The target is a DinB family protein from Ignavibacteria.

Target sequence: MPLPRPTLDRLKTQHEVVGILISGLSKSELKFRPIPEKWSVHENIAHLTCYQPRVVARTQKILDEDNPSFPAYIPEDDSEFPDFLAMSIEELISHLNTMRMELVDLISNLTDEQLKRTGSHAKFGKMNVIEWTEFFLLHEAHHLHTIFRLTRSIKKL

Starting minibinder sequence: EFSFSDFFDSDELQELFEELKSVRGSEAGRFLLRSFVGFLEFFFRFGRVDPELERLLRKFRSLL

Modelled complex:
Amino acid sequence: MPLPRPTLDRLKTQHEVVGILISGLSKSELKFRPIPEKWSVHENIAHLTCYQPRVVARTQKILDEDNPSFPAYIPEDDSEFPDFLAMSIEELISHLNTMRMELVDLISNLTDEQLKRTGSHAKFGKMNVIEWTEFFLLHEAHHLHTIFRLTRSIKKL
Amino acid sequence: EFSFSDFFDSDELQELFEELKSVRGSEAGRFLLRSFVGFLEFFFRFGRVDPELERLLRKFRSLL
Repeated sequence: MPLPRPTLDRLKTQHEVVGILISGLSKSELKFRPIPEKWSVHENIAHLTCYQPRVVARTQKILDEDNPSFPAYIPEDDSEFPDFLAMSIEELISHLNTMRMELVDLISNLTDEQLKRTGSHAKFGKMNVIEWTEFFLLHEAHHLHTIFRLTRSIKKL
Repeated sequence: EFSFSDFFDSDELQELFEELKSVRGSEAGRFLLRSFVGFLEFFFRFGRVDPELERLLRKFRSLL
């Protein structure tokens, strides 16, 4: 089965809403944690950016190996996450856009045979590349919704 | 098995619906609404048949 066009369209554009969501907010507002034990807007964006190369690496491993296994991703265990947390919002968005272009190029050039290849998620089981792409997009959308709620909360202050 | 509901419980889905309904006139709100409808359409077409998923899809589509 070829990559569904709606899947590809979301992959190409979904991350772009970040700029719309944060428009008009200051650096300090983006870093503010309204709930101390939950991430700020900035921290959510840093996570989304840091995760991009992990998705590329996972896809490549599925192409190279027969049904590899993947643990749940834990951002606090990622040794590079502090580096992304330290970046400015402008740097994060630049990296997010660049890394998304790389992911789009990778996925959109896969053959139907490559798209059928699978990897196993510890919780969700065996998924093909199309399902892994939708898993990534749903995970991203969940964070974008969190960011949306945070920015609305901040703007009401 | 991977599904839309693995990321949202029923209370979260109701809150999401009301939030999207209230902001569907904004650019960000429309973008997010189309994204979530797109996920529900994917799971309905390529996932297991689920009456609750069909109900959710109709509910969210009504905001478009």

All structures, and all judgements of whether binding rises, falls or holds steady, are computed rather than measured.

The first design makes the replacement F7V in a binder loop, where Phe7 rests against the target's Phe135, Leu138 and His139. The predicted consequence for complex formation is a loss. Val7 touches the target's Phe124 and Leu138 but no longer reaches Phe135 or His139, which suggests that valine is too short to cover this largely hydrophobic patch. The starting design remains the incumbent, the best so far and the basis for the next design.

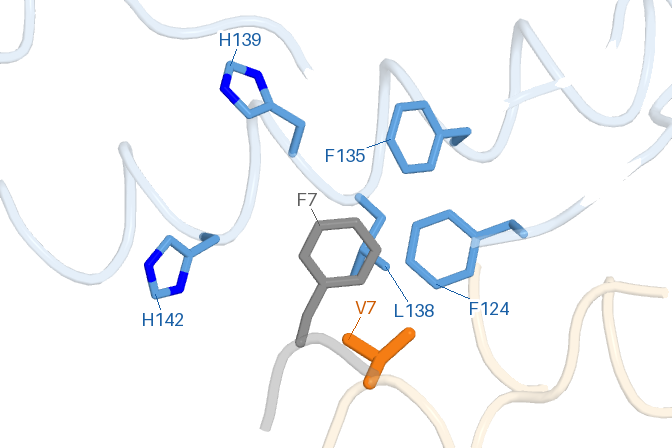
F7V near the target's Phe124, Phe135, Leu138 and His139, with the old side chain in gray, the new one in orange and target residues in blue. Throughout, dashed lines are the polar contacts of just the one model drawn; the text goes by what most predictions agree on, which may be fewer bonds.

The next design combines L16F in helix 1 with F42V in helix 2. The binder's Leu16 contacts the target's His145, while its Phe42 lies against the target's Ile130 and Glu134. Introducing the pair sharply lowers predicted affinity, and it is discarded. No bound arrangement can be modelled reliably. Crowding at position 16 and lost packing at position 42 are both plausible, but this design cannot separate them.

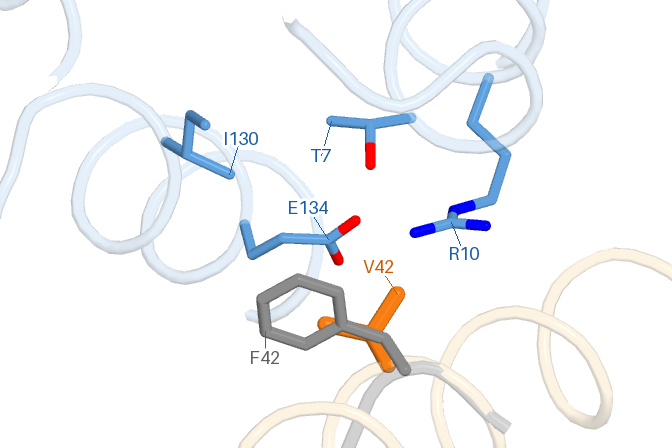
F42V, laid onto the earlier design's pose, near the target's Thr7, Arg10, Ile130 and Glu134.

V23A shortens a helix 1 residue that touches the target's Phe148. The prediction is that this renders the binder far more potent at binding than the incumbent. Ala23 still meets Phe148, the binder's Ser22 gains a hydrogen bond to the target's Arg152, and its Phe7 reaches the target's His142. Alanine probably lets the helix settle closer, and it also suits a helical backbone better than valine. V23A is carried forward.

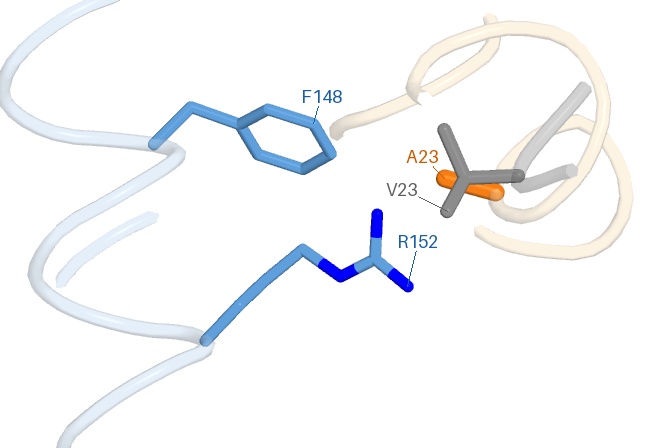
V23A beside the target's Phe148 and Arg152.

L32K places a positive charge in helix 2, where Leu32 contacts the target's Val17 and Phe148. The computed effect on complex formation is a large loss, so leucine stays. The binder has no dependable placement on the target, presumably because lysine's charge is costly to bury among nonpolar side chains.

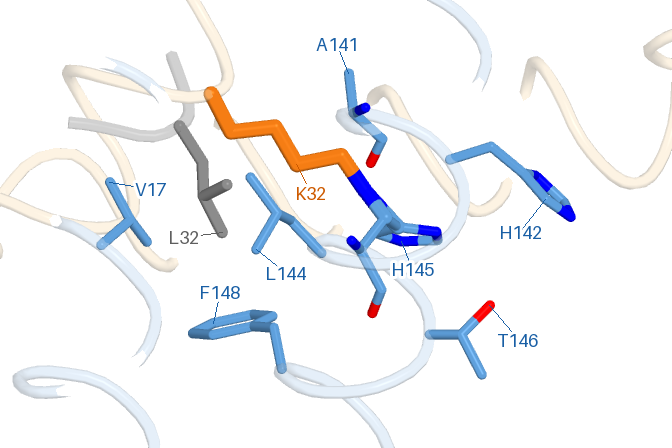
L32K among the target's Val17, Leu144, His145 and Phe148.

L32F exchanges the same leucine, next to the target's Val17 and Phe148, for an aromatic residue. Introducing it greatly lowers modelled affinity, and the incumbent stands. The ring touches the target's Leu21, Leu144, His145 and Phe148, but the binder's Phe2, Phe4 and Phe7 each give up a contact, although Phe7 picks up the target's Phe124. The added bulk may shift the binder enough to disturb its N-terminal loop.

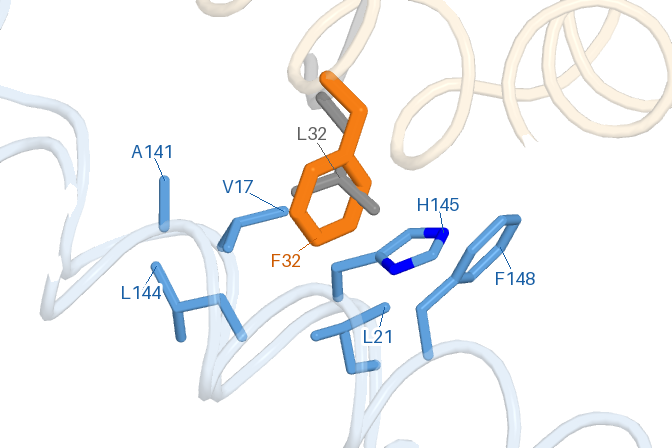
L32F with the target's Val17, Leu21, Leu144, His145 and Phe148.

F42L puts an aliphatic side chain in place of the helix 2 ring that lies on the target's Ile130 and Glu134. This is expected to leave the binder much less potent at binding than the incumbent, and it is not kept. The modelled complex is too uncertain to read for contacts. The broad phenylalanine ring seems to supply packing that smaller side chains cannot, which would also fit the design containing F42V.

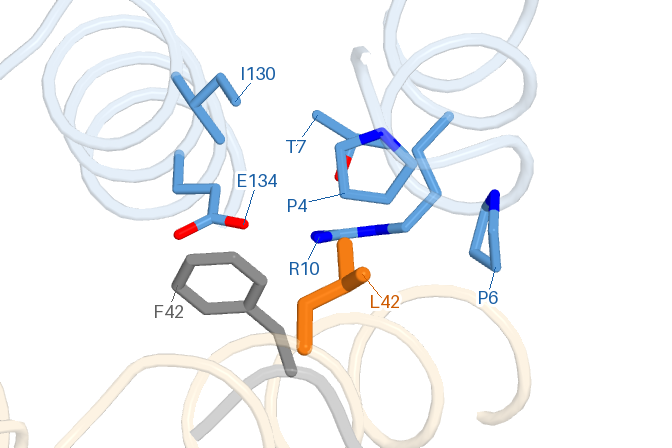
F42L near the target's Pro4, Arg10, Ile130 and Glu134.

L16I and E19D alter helix 1 together. The binder's Leu16 touches the target's His145, and its Glu19 hydrogen-bonds to that histidine and forms a salt bridge with the target's Arg149. The predicted result for complex formation is a gain. Ile16 and Asp19 preserve these interactions, and Asp19 also packs against His145, while the binder's Phe2 and Phe7 shed some contacts. The shorter acid may make a more compact polar network, though neither replacement can be credited alone. Both enter the incumbent.

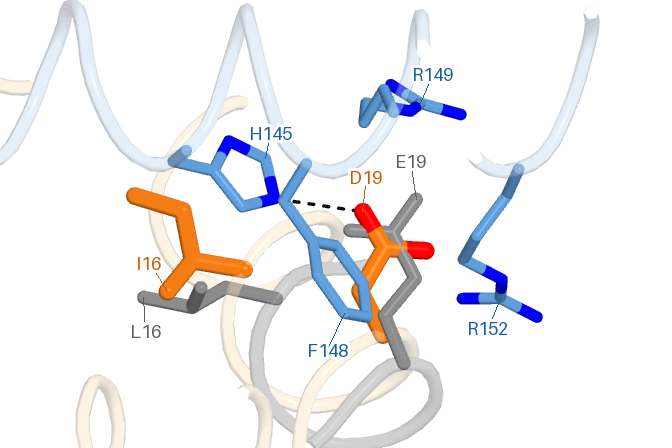
E19D and L16I facing the target's His145, Phe148, Arg149 and Arg152.

E12D shortens another acid in helix 1, one that only grazes the target's His142. Introducing it keeps predicted affinity about the same. Aspartate is just as marginal a partner for His142, which probably explains the indifference, and the binder's Phe43 leaves the target's Leu138 at no evident cost. The incumbent is unchanged.

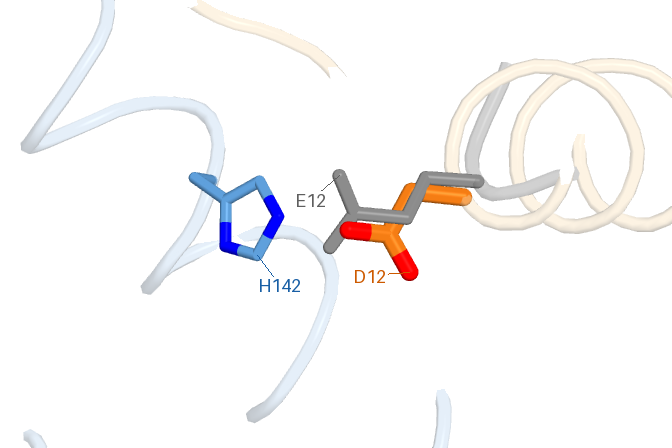
E12D beside the target's His142.

The following design pairs F4L with E12I. In the incumbent, the loop residue Phe4 has no persistent target contact, and Glu12 lies at the fringe of the target's His142. The pair is predicted to leave the binder about equally potent at binding, and is not adopted. Leu4 and Ile12 engage no more than their predecessors, although contacts shift at the binder's Ala28 and Phe43. Neither replaced side chain appears to bear much of the interface.

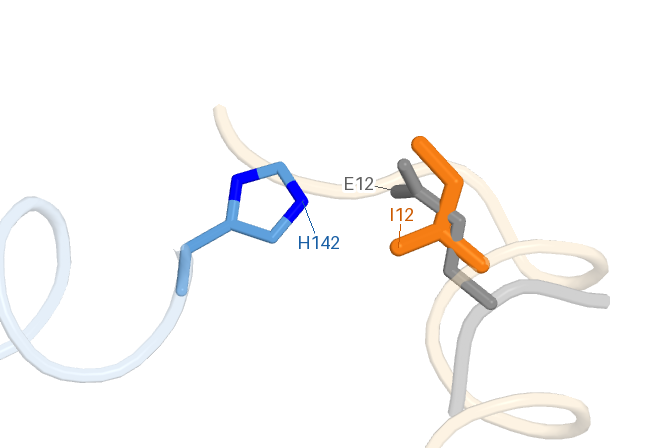
E12I beside the target's His142.

F2Y adds a hydroxyl to a loop residue that rests on the target's Met127 and Glu131. The computed consequence for complex formation is no real difference, so Phe2 stays. Tyr2 hydrogen-bonds to Glu131 and contacts the target's Phe124 and Met127, while the binder's Phe43 loses the target's Leu138. The new hydrogen bond may do little more than replace bonds to water.

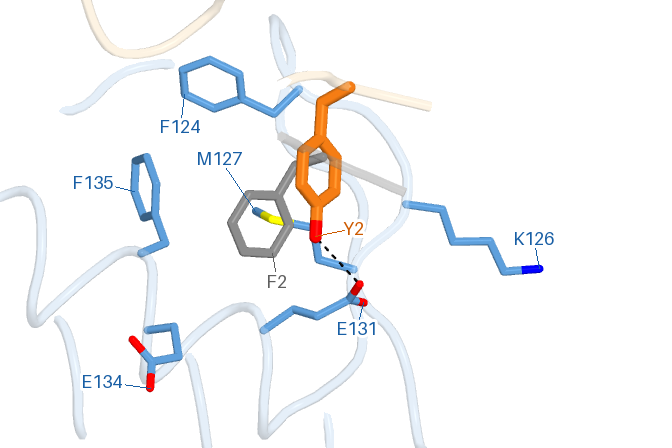
F2Y with the target's Phe124, Met127 and Glu131.

F43P and F46L change the far end of helix 2, where Phe43 touches the target's Leu138 and Phe46 covers the target's Met1 and Pro4. Introducing both leaves expected affinity roughly unchanged, and neither is retained. Pro43 makes no lasting contact, and Leu46 keeps only Met1. Meanwhile the binder's Phe42 and Arg45 reach the target's Glu131 and Pro6, respectively, and its Arg48 forms a salt bridge with Glu131. These additions may offset the lost aromatic packing.

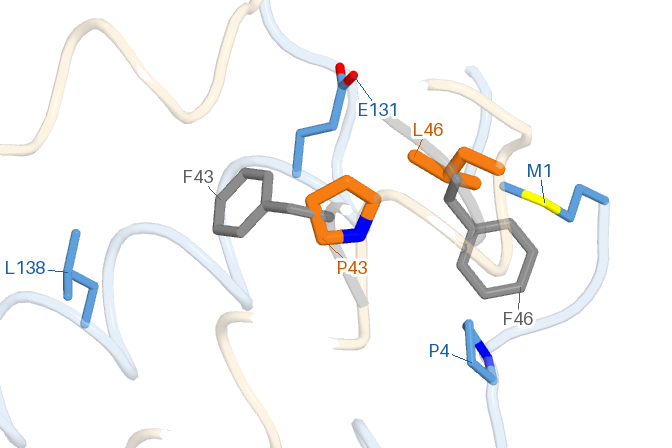
F46L and F43P near the target's Met1, Pro4, Glu131 and Leu138.

A23V restores valine opposite the target's Phe148, and the accompanying F31E replaces a helix 2 ring spanning the target's Thr13, Gln14 and Val17. Together they are predicted to make the binder less potent at binding than the incumbent, and are dropped. Val23 still touches Phe148, whereas Glu31 retains only Val17. The earlier preference for alanine at position 23 could account for the decline, so the cost of F31E itself is uncertain.

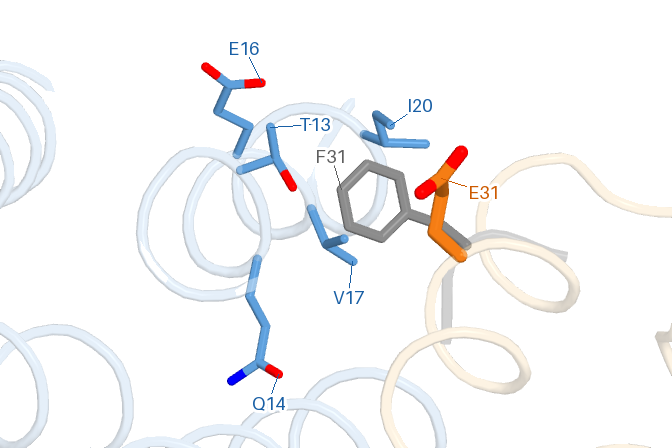
F31E alongside the target's Thr13, Gln14, Glu16, Val17 and Ile20.

L32E brings a negative charge to the binder's Leu32 position, which now contacts the target's Leu144 and Phe148. The predicted effect on complex formation is a severe loss, and the incumbent holds. As with lysine, no trustworthy bound structure emerges. With both charges and a larger ring disfavored, the site appears to select for nonpolar character and size together.

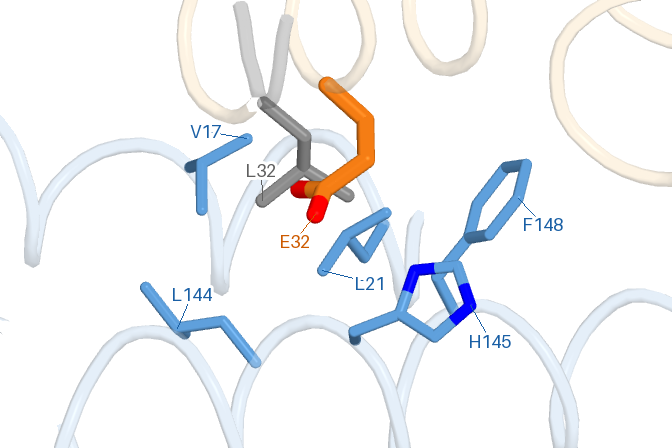
L32E among the target's Val17, Leu21, Leu144, His145 and Phe148.

F2L in the loop is combined with G29A in helix 2. The binder's Phe2 lies on the target's Met127 and Glu131, and its Gly29 scarcely reaches the target's Phe148. Introducing the pair raises predicted affinity. Leu2 keeps the same partners, and Ala29 still only brushes Phe148. Elsewhere, the binder's Phe31 gains the target's Glu16, while its Ala28 and Phe43 lose contacts. These changes do not clearly explain the gain. Alanine may stabilize the helix, but its effect is not isolated. Both replacements are carried forward.

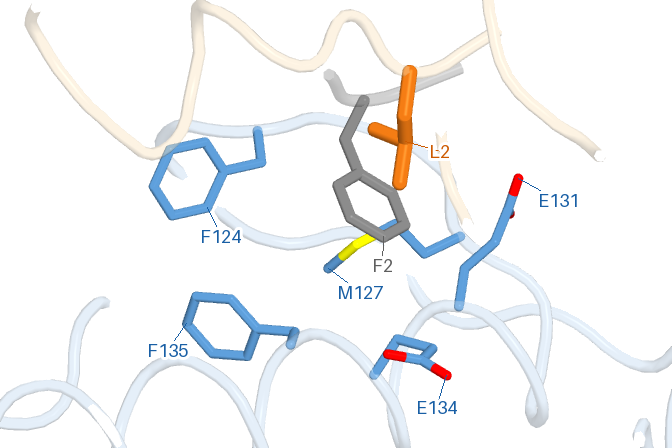
F2L with the target's Phe124, Met127, Glu131 and Phe135.

G38E adds a side chain to a helix 2 glycine whose backbone hydrogen-bonds to the target's Arg10. This is expected to render the binder less potent at binding than the incumbent, so glycine remains. Glu38 packs against Arg10 and forms a salt bridge with it, but the backbone bond disappears, as does the contact between the binder's Phe31 and the target's Glu16. The charge pair probably fails to repay the loss of the close approach that glycine allows.

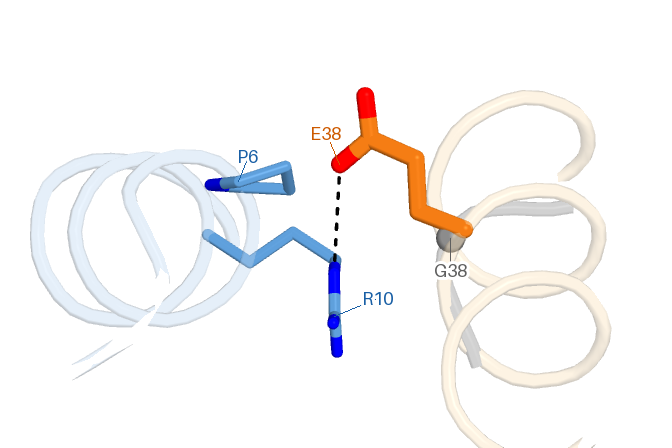
G38E near the target's Pro6 and Arg10.

F8V reduces the size of a loop residue that, in the incumbent, leans on the target's Leu138. The modelled consequence for complex formation is a gain. Val8 touches the same leucine and nothing changes elsewhere, so the contacts offer no explanation beyond showing that a ring is unnecessary to reach it. F8V joins the incumbent.

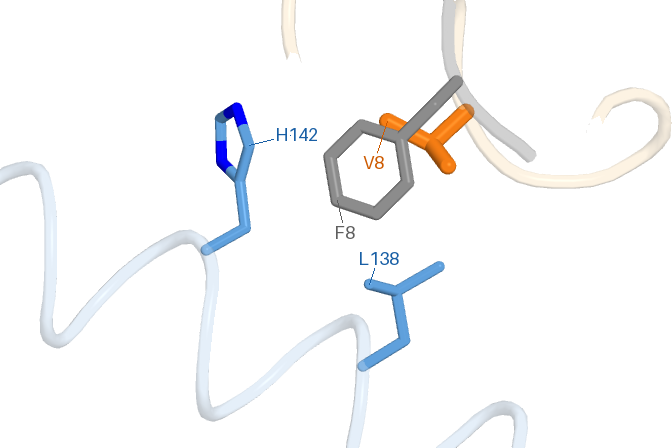
F8V beside the target's Leu138 and His142.

Another design combines F7V with R61K. The binder's Phe7 now sits against the target's Phe124, Met127, Phe135 and Leu138, while its Arg61, in helix 3, has no stable target contact. Introducing these replacements lowers computed affinity, and they are set aside. Val7 holds only Phe124, and Lys61 stays out of the interface. Because F7V alone was also unfavorable, lost packing at position 7 is the likelier cause.

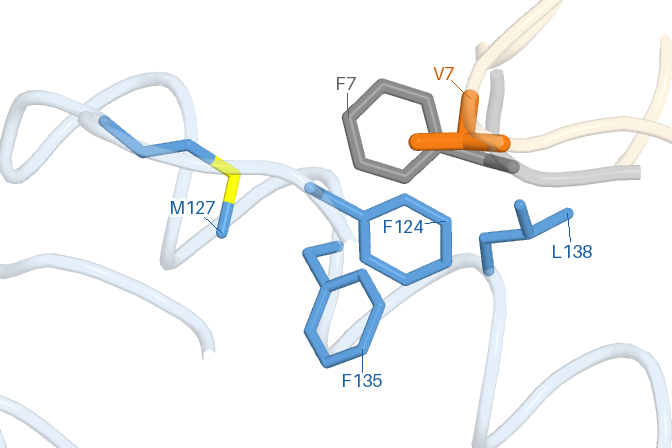
F7V with the target's Phe124, Met127, Phe135 and Leu138.

The best design overall carries F2L, F8V, L16I, E19D, V23A and G29A. It is predicted to bind far better than the starting design, and its interface is modelled with confidence.

Final sequence: ELSFSDFVDSDELQEIFEDLKSARGSEAARFLLRSFVGFLEFFFRFGRVDPELERLLRKFRSLL

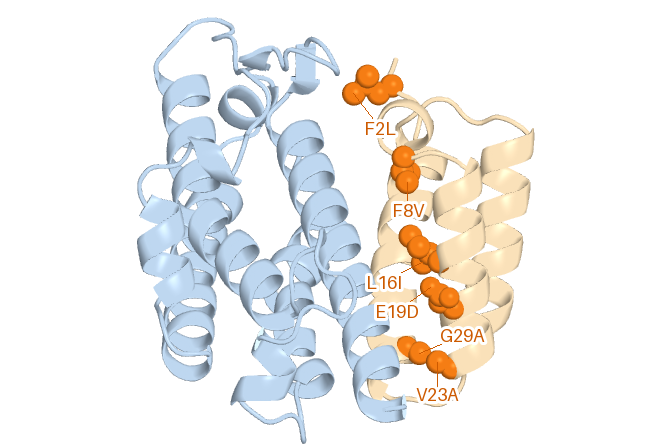
The whole final complex, with the target in pale blue, the binder in pale orange and the side chains that differ from the start as orange spheres.

For this target, the predictions favor hydrophobic side chains matched in size to their sites. Binder position 7 is best served by phenylalanine, spread across the target's Phe124, Met127, Phe135 and Leu138, as is position 42, against the target's Ile130 and Glu134. Around the target's Phe148, the preference is for leucine at binder position 32 and alanine at 23. Valine is preferred to phenylalanine at position 8.

Beside this packing, the favored binder uses Asp19 to engage the target's His145 and Arg149, Ser22 to hydrogen-bond to the target's Arg152, and the Gly38 backbone to meet the target's Arg10. The binder's Ile16 and Asp19 are supported only as a pair, as are its Leu2 and Ala29, while positions 4, 12, 43 and 46 tolerate the replacements tried without benefit. The predictions argue against a charge or an aromatic ring at position 32, smaller side chains at 7 or 42, valine at 23, and glutamate at 38, even though it offers a salt bridge.